# Mutating a nanobody against an Actinomadura DUF6968 protein

The target was a DUF6968 domain-containing protein from Actinomadura, possibly a single domain of it: MEVMATRRLTLEQRGGQSEVLVQLAQPQQDEHGDFVCLLEIAGLGEEHRYPSHGVDGIQALQLALKTASAVLDAHARQGATLRWNDETNLGFDS

The starting nanobody, numbered sequentially along its chain: QVQLQESGGGLVQAGGSLRLSCAASGNIRRLNPIGWYRQAPGKEREFVAAIIGEDYTYYADSVKGRFTISRDNAKNTVYLQMNSLKPEDTAVYYCASNFGEYWGQGTQVTVSS

A model of the two together, with the target as the first chain:
């Protein structure tokens, strides 16, 4: 994955903190002519790797960012305490 | 252009089950996330369930454990299996994708006591 952008979050756990890494790949055209932006989220205890498809790289990127926000929000609703710059606002607000 | 068409709504007794289908026309690979919202009379539309990518699913607290979302890419279709239905589940159910970029027409689900 050719990483274009990264965000580092902390996951608060009993006994300390660990790192969650959100990475976006540079959008690339696939064999079907769609642009694909790959999202990886590491450190949540399970595999999170999601392609987002768009008619161009901007749409693929926009969908990847919304997907990152949705996955992180779902984990927060399940009881995870995630922080960015020591705040629970993870920076994906519109 | 992508079109979403819901089916499977109807009248069911409390405790019963229904399966909703959302058939997509066009490229289902561009439909991410894809999921379900519902709107009861006089209320705001609310999130029900979604699937992200191949297999990451998440649910509103009010339906968790009772509803299951799944997708069949070969059929360009997403399903919502609704079990243990309650009168509070009565609503028009909408298929939606890409965080509200595409919406279906809605299918009525009515749960009688």
């Amino acid at each position: 994955m050719e990483v274009m952008a990264t965000r580092r979050l902390t996951l608060e756990q009993r006994g300390g903190q660990s790192e969650v890494l959100v990475q976006l790949a540079q959008p690339q055209q696939d064999e079907h002519g769609d642009f694909v932006c790959l999202l990886e989220i590491a450190g949540l205890g399970e595999e999170h790797r999601y392609p987002s498809h768009g008619v161009d790289g901007i749409q693929a990127l926009q969908l990847a960012l919304k997907t990152a926000s949705a996955v992180l929000d779902a984990h927060a609703r399940q009881g995870a305490t995630l922080r960015w710059n020591d705040e629970t606002n993870l920076g994906f607000d519109s | 252009q992508v079109q979403l068409q819901e089916s499977g709504g109807g009248l069911v007794q409390a405790g019963g089950s229904l399966r909703l289908s959302c058939a997509a026309s066009g490229n289902i690979r561009r439909l991410n996330p894809i999921g379900w919202y519902r709107q009861a009379p006089g209320k705001e539309r609310e999130f029900v369930a979604a699937i992200i990518g191949e297999d990451y699913t998440y649910y509103a607290d009010s339906v968790k454990g009772r509803f299951t979302i799944s997708r069949d890419n070969a059929k360009n279709t997403v399903y919502l299996q609704m079990n243990s239905l309650k009168p509070e589940d009565t609503a028009v159910y909408y298929c939606a994708s890409n965080f509200g970029e595409y919406w279906g027409q809605g299918t009525q689900v009515t749960v009688s006591s």

Nothing here was measured; every structure and every effect on binding was a computed prediction.

## Ile28Thr

Let's begin in the binder's CDR1, where Ile28 had no steady contact with the target. In the prediction, Ile28Thr seemed to help binding, and this variant became the working design. The smaller, more polar threonine made no steady contact either, so the contacts left the gain unexplained.

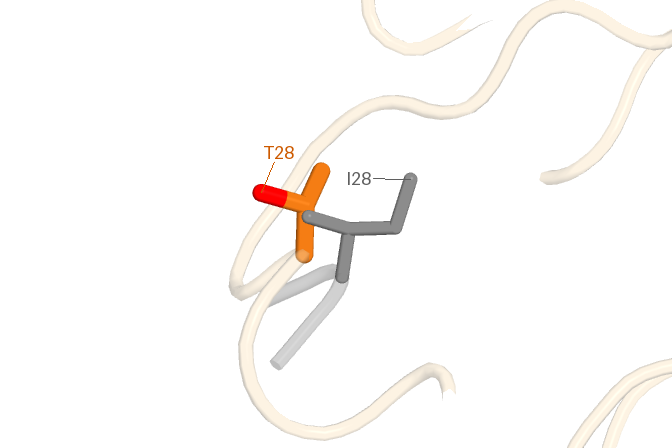
Ile28Thr, with no target residue near enough to draw; in these close-ups the old side chain is gray, the new one orange and the target blue. These views use one predicted model apiece and draw its polar contacts as dashes; only those that persist from model to model count as bonds in the text.

## Arg30Lys

Binder Arg30 formed a salt bridge with the target's Asp34 and lay against its His53. With Arg30Lys in place, predicted binding matched the working design, so arginine stayed. Lysine kept the His53 contact but lost the salt bridge, which suggested that the bridge was dispensable.

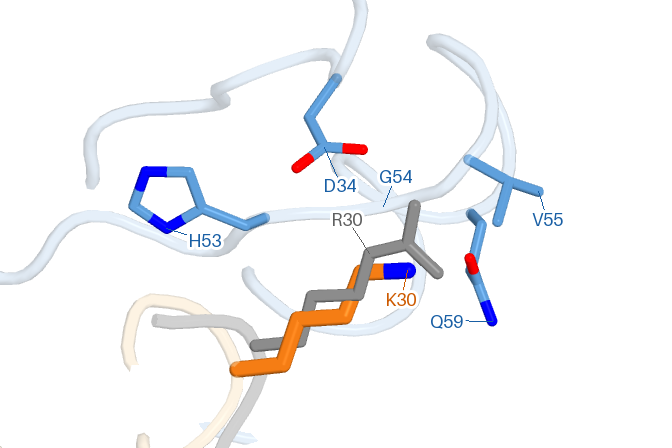
Arg30Lys beside the target's Asp34, His53 and Val55.

## Phe99Val

Over in CDR3, Phe99 rested on Lys66, Thr67 and Ala70 of a target helix. Judged against the working design, Phe99Val greatly diminished predicted binding and was discarded. The binder could no longer be placed with confidence. Presumably a short, branched side chain could not cover the surface that the ring had spanned.

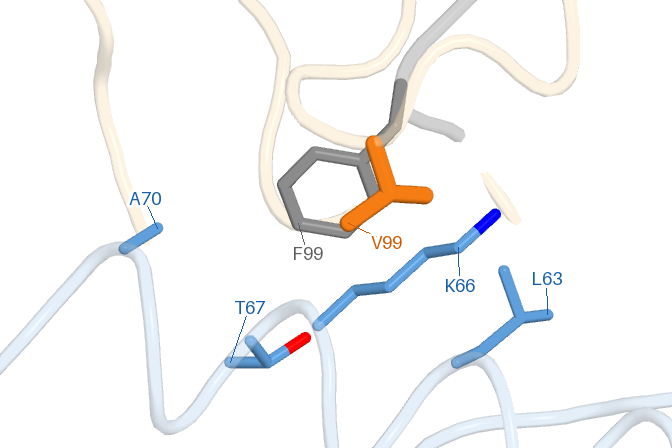
Phe99Val with the target's Leu63, Lys66, Thr67 and Ala70.

## Tyr56Phe

In CDR2, Tyr56 packed against the target's His48, Val71, Ala74 and His75, and hydrogen-bonded to the Val71 backbone. Tyr56Phe seemed to improve computed binding and was carried forward. Phenylalanine kept those packing partners without the hydrogen bond, so the ring was probably the useful part.

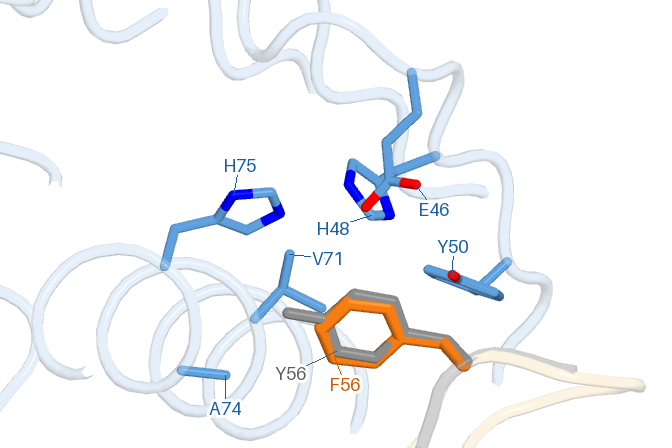
Tyr56Phe among the target's His48, Val71, Ala74 and His75.

## Phe56Gln

Now take that same ring, seated between the target's strand residue His48 and helical Val71, Ala74 and His75. With Phe56Gln in place, the binder was predicted to fall far short of the working design, and phenylalanine stayed.

Glutamine only grazed the target's His48, Tyr50, Ala74 and His75. Elsewhere, binder Ile52 lost target Thr67, and binder Arg30 traded His53 for Val55. A flexible polar chain was apparently a poor substitute for a broad, flat ring.

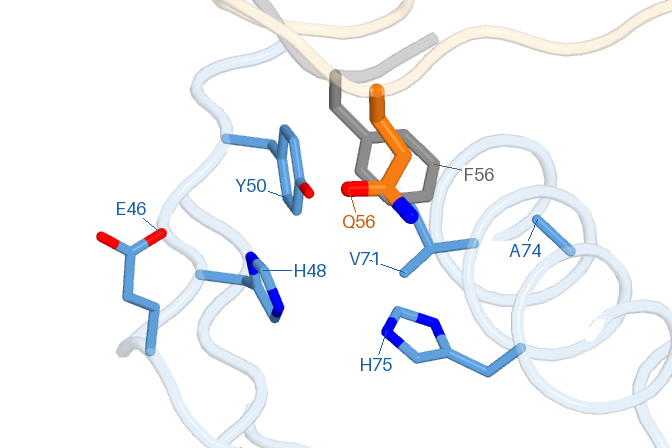
Phe56Gln near the target's His48, Tyr50, Ala74 and His75.

## Asn27His

Back in CDR1, Asn27 just brushed the target's Asp34. Relative to the working design, Asn27His brought no real change in predicted binding and was not kept. Histidine found no steady partner, so that light touch had probably contributed little.

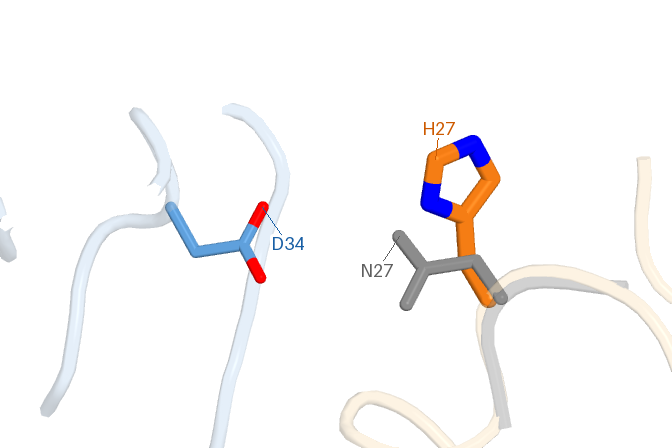
Asn27His near the target's Asp34.

## Arg29His

Binder Arg29 leaned on His32 in a target loop and made a salt bridge to Asp34. Arg29His seemed not to matter for modelled binding, so arginine remained. The new histidine packed against the target's His32 and His53 and hydrogen-bonded to Asp34, which may have made up for the lost charge pair.

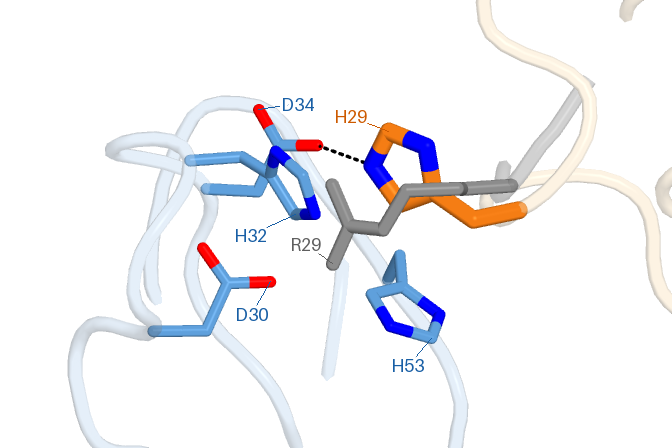
Arg29His with the target's His32, Asp34 and His53.

## Pro33Val

Pro33, also in CDR1, had no lasting contact with the target. With Pro33Val in place, the binder was predicted to outbind the working design, and the mutation was adopted.

Valine only skimmed the target's Thr67, while binder Arg30 lost its packing on His53. That hardly explains a gain. Proline restricts the backbone, so replacing it may have let the loop settle differently, but that is a guess.

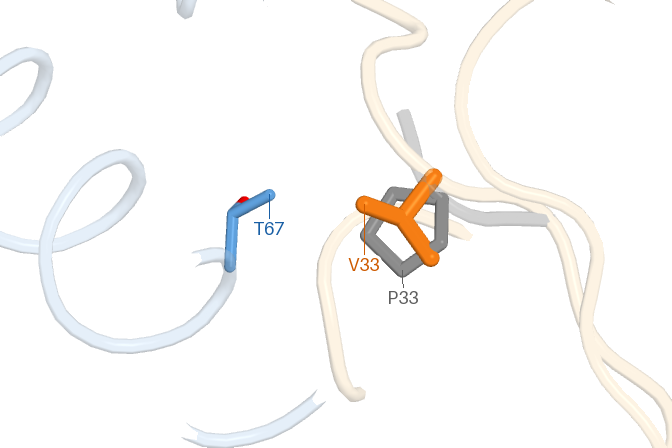
Pro33Val beside the target's Thr67.

## Phe99Met

We return to binder Phe99, spread across the target's Lys66, Thr67 and Ala70. Against the working design, Phe99Met weakened predicted binding and was dropped.

Methionine held only Ala70, and the interface shifted. Binder Arg29 and Arg30 picked up target His53, and Arg30 also reached Gly54, but Ile52, Phe56 and Tyr58 in CDR2 each lost a contact with the helix. Taken with valine, this suggested that the site needed a ring's breadth as well as hydrophobicity.

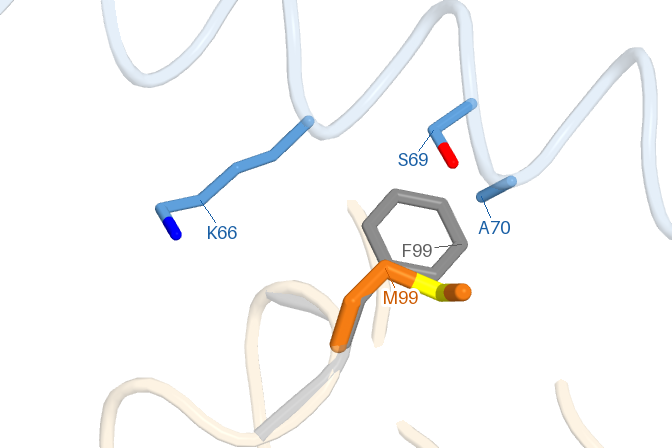
Phe99Met, with the old binder laid onto the new pose, near the target's Lys66, Ser69 and Ala70.

## Tyr59Ala

The binder's Tyr59, in CDR2, made no steady contact with the target. Tyr59Ala seemed to leave computed binding about where it was, and tyrosine stayed. Alanine found no partner either. Notice that a whole ring could go at little cost, probably because it lay outside the interface.

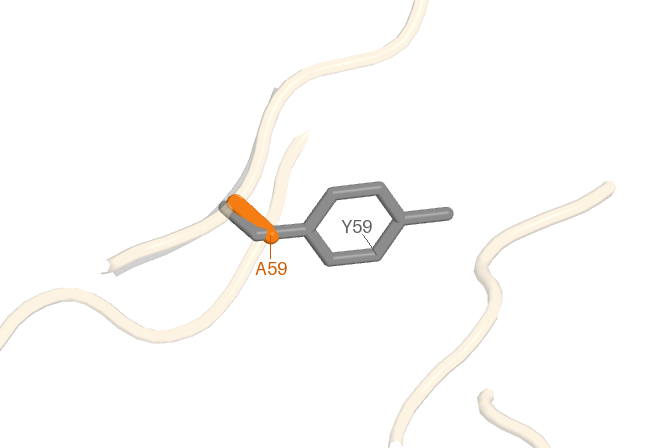
Tyr59Ala, with no target residue close enough to draw.

## Ile52Tyr

Binder Ile52, in CDR2, sat against Tyr50 on a target strand and Thr67 on the helix. With Ile52Tyr in place, predicted binding dropped far below that of the working design, so isoleucine was retained.

Tyrosine still met the target's Tyr50 but exchanged Thr67 for Ala70 and Val71. Binder Phe56 lost His48, and binder Tyr58 lost Ala70 while gaining Arg77. The larger side chain probably pushed its neighbors out of position.

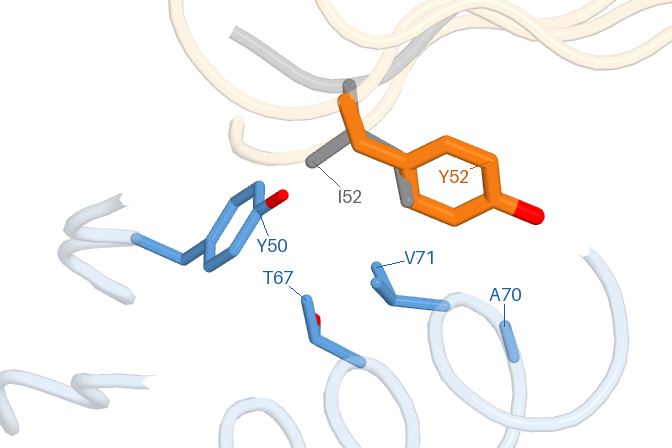
Ile52Tyr among the target's Tyr50, Thr67, Ala70 and Val71.

## Ile52Glu

Stay with binder Ile52 and its partners, the target's Tyr50 and Thr67. Compared with the working design, Ile52Glu sharply reduced predicted binding and was set aside. No reliable pose emerged. Burying a carboxylate in these largely nonpolar surroundings would probably be costly, so polarity seemed to matter here as well as size.

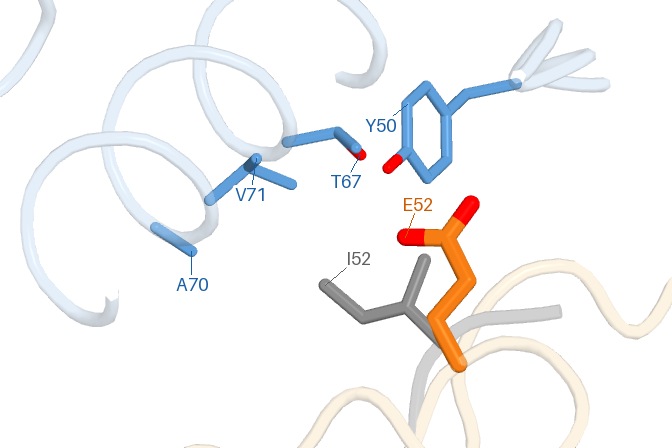
Ile52Glu with the target's Tyr50, Thr67, Ala70 and Val71.

## Asn32Tyr

In CDR1, Asn32 packed against the target's Ser52 and hydrogen-bonded to both the backbone and side chain of His53. Asn32Tyr seemed to hurt modelled binding severely and was not carried forward. Tyrosine lay on the target's Tyr50 and Pro51 instead, with the His53 bonds gone. The new packing apparently could not replace a close polar fit to the strand.

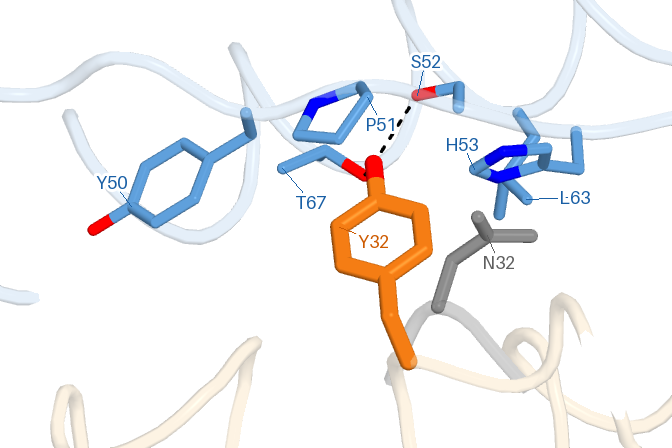
Asn32Tyr along the target's Tyr50, Pro51, Ser52 and His53.

## Asn27Arg

Here again is binder Asn27, in faint contact with the target's Asp34. With Asn27Arg in place, the binder was predicted to roughly equal the working design, which stayed as it was. Arginine did form a salt bridge with Asp34. At the rim of an interface, competition from water may leave such a pair worth little.

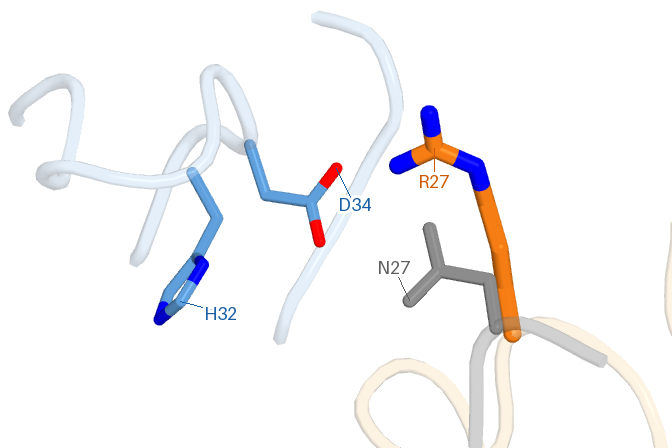
Asn27Arg near the target's His32 and Asp34.

## Tyr59Asp

Binder Tyr59 still had no steady partner on the target. Judged against the working design, Tyr59Asp made no appreciable difference to predicted binding and was left behind. Aspartate stayed clear of the target too. As with alanine, the position seemed too remote for its chemistry to count.

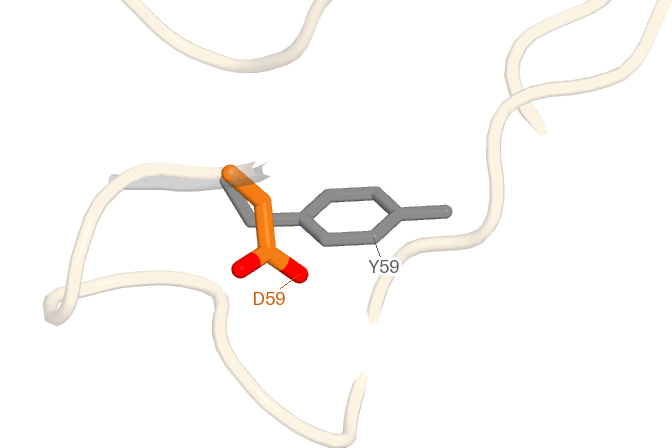
Tyr59Asp, with no target residue within drawing range.

## Asn32Asp

Recall that binder Asn32 touched the target's Ser52 and hydrogen-bonded to His53. Asn32Asp seemed to strengthen computed binding and joined the working design.

Aspartate, almost the same shape, preserved those interactions and added packing against the target's His53 and Leu63. Binder Arg30 also regained His53. A carboxylate is a strong hydrogen-bond acceptor, so it may have suited the backbone NH and the histidine ring better than the amide had.

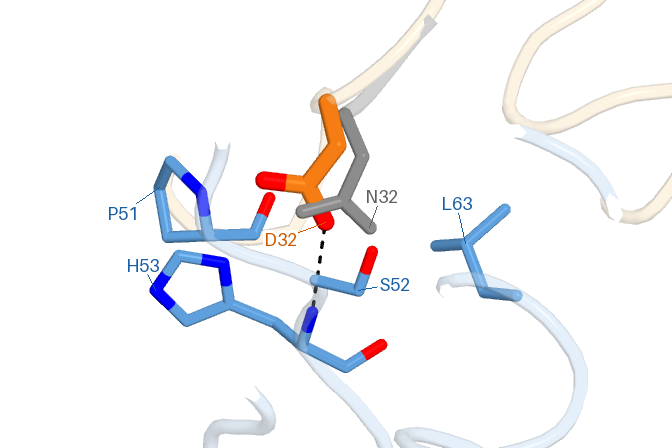
Asn32Asp with the target's Ser52, His53 and Leu63.

## Phe56Tyr

Binder Phe56 was still packed against the target's His48, Val71, Ala74 and His75. With Phe56Tyr in place, predicted binding was about level with the working design, so phenylalanine remained.

Tyrosine exchanged the target's Ala74 for Tyr50 and hydrogen-bonded to His75. Removing this hydroxyl had helped earlier, yet restoring it after the CDR1 mutations cost nothing evident. The ring seemed to be the constant need, with the hydroxyl's effect depending on context.

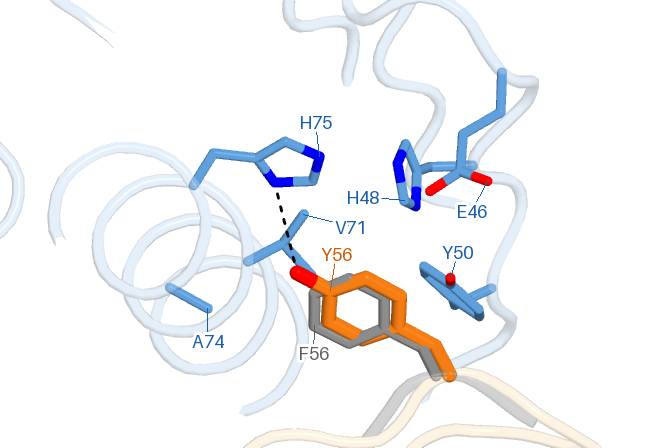
Phe56Tyr among the target's His48, Tyr50, Val71 and His75.

## Asp32Ile

Binder Asp32 now packed against the target's Ser52, His53 and Leu63, and hydrogen-bonded to His53. Set against the working design, Asp32Ile lowered predicted binding and was discarded. Isoleucine touched the target's Tyr50 and Leu63, but its side chain could make no hydrogen bonds, the likely cause of the decline. Binder Arg30 also lost its packing on Asp34.

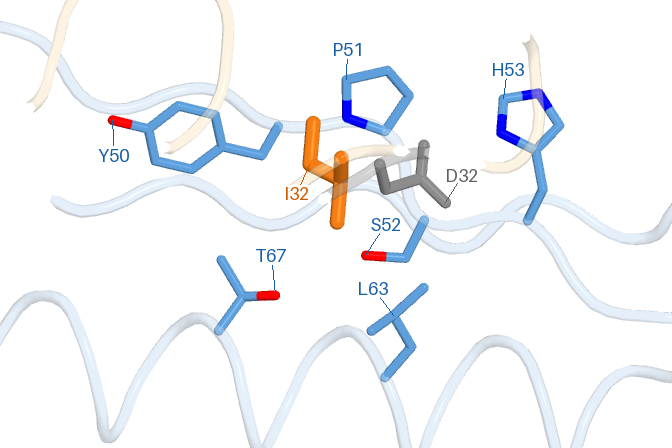
Asp32Ile near the target's Tyr50, His53 and Leu63.

## Asp32Ser

Consider binder Asp32 again, held to the target's His53 and flanked by Ser52 and Leu63. Asp32Ser seemed to hurt modelled binding, and aspartate stayed. Serine only brushed the target's Pro51, Ser52 and Leu63, with no bond to His53. Being polar was apparently not enough; the side chain also needed the reach and shape of asparagine or aspartate.

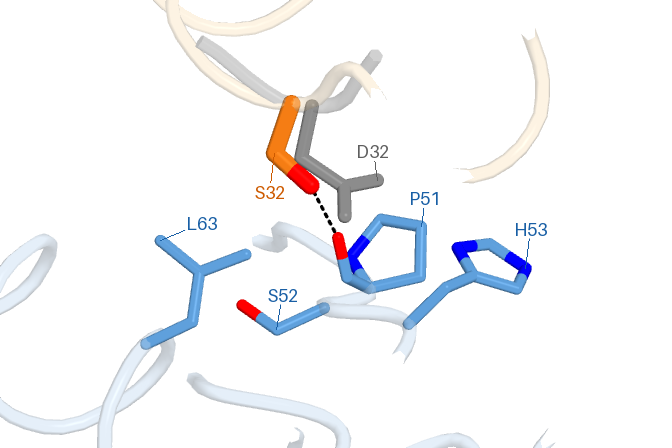
Asp32Ser beside the target's Pro51, Ser52, His53 and Leu63.

## Ile28Thr + Asn32Asp + Pro33Val + Tyr56Phe

The best design overall combined these mutations. It had a confidently modelled interface and was predicted to bind far better than the starting nanobody.

Its sequence was: QVQLQESGGGLVQAGGSLRLSCAASGNTRRLDVIGWYRQAPGKEREFVAAIIGEDFTYYADSVKGRFTISRDNAKNTVYLQMNSLKPEDTAVYYCASNFGEYWGQGTQVTVSS

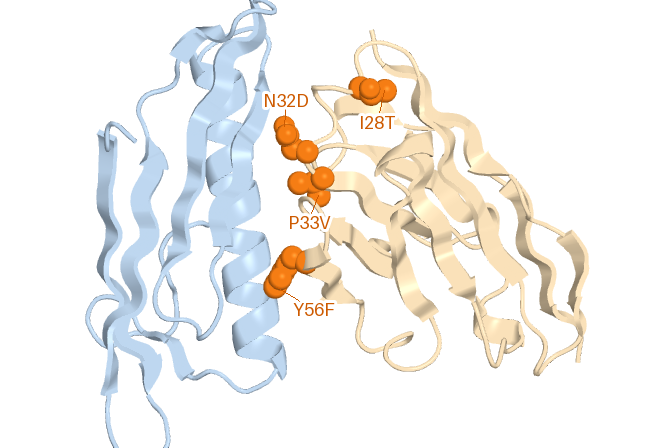
The final complex, with the target pale blue, the binder pale orange and the side chains that differ from the start as orange spheres.

So what did this target want? Along its helix and the neighboring strand, the predictions favored well-fitted hydrophobic side chains: phenylalanine at binder position 99 across Leu63, Lys66, Thr67 and Ala70, an aromatic ring at 56 against His48, Val71, Ala74 and His75, and compact isoleucine at 52 between Tyr50 and Thr67. Binder Tyr58 and Asn98 also touched the helix but were never varied.

At the target's His53, the predictions favored a short hydrogen-bonding side chain at binder position 32, aspartate ahead of asparagine. Binder Arg29 and Arg30 covered the nearby His32 and Asp34, though each tolerated the substitution tried, and positions 27 and 59 seemed indifferent. Thr28 and Val33 were favored for reasons the contacts did not settle.

The predictions argued against giving up the rings at binder positions 56 and 99, putting bulk or negative charge at 52, or losing the hydrogen bonds from 32. Adding a salt bridge to the target's Asp34 brought no predicted gain.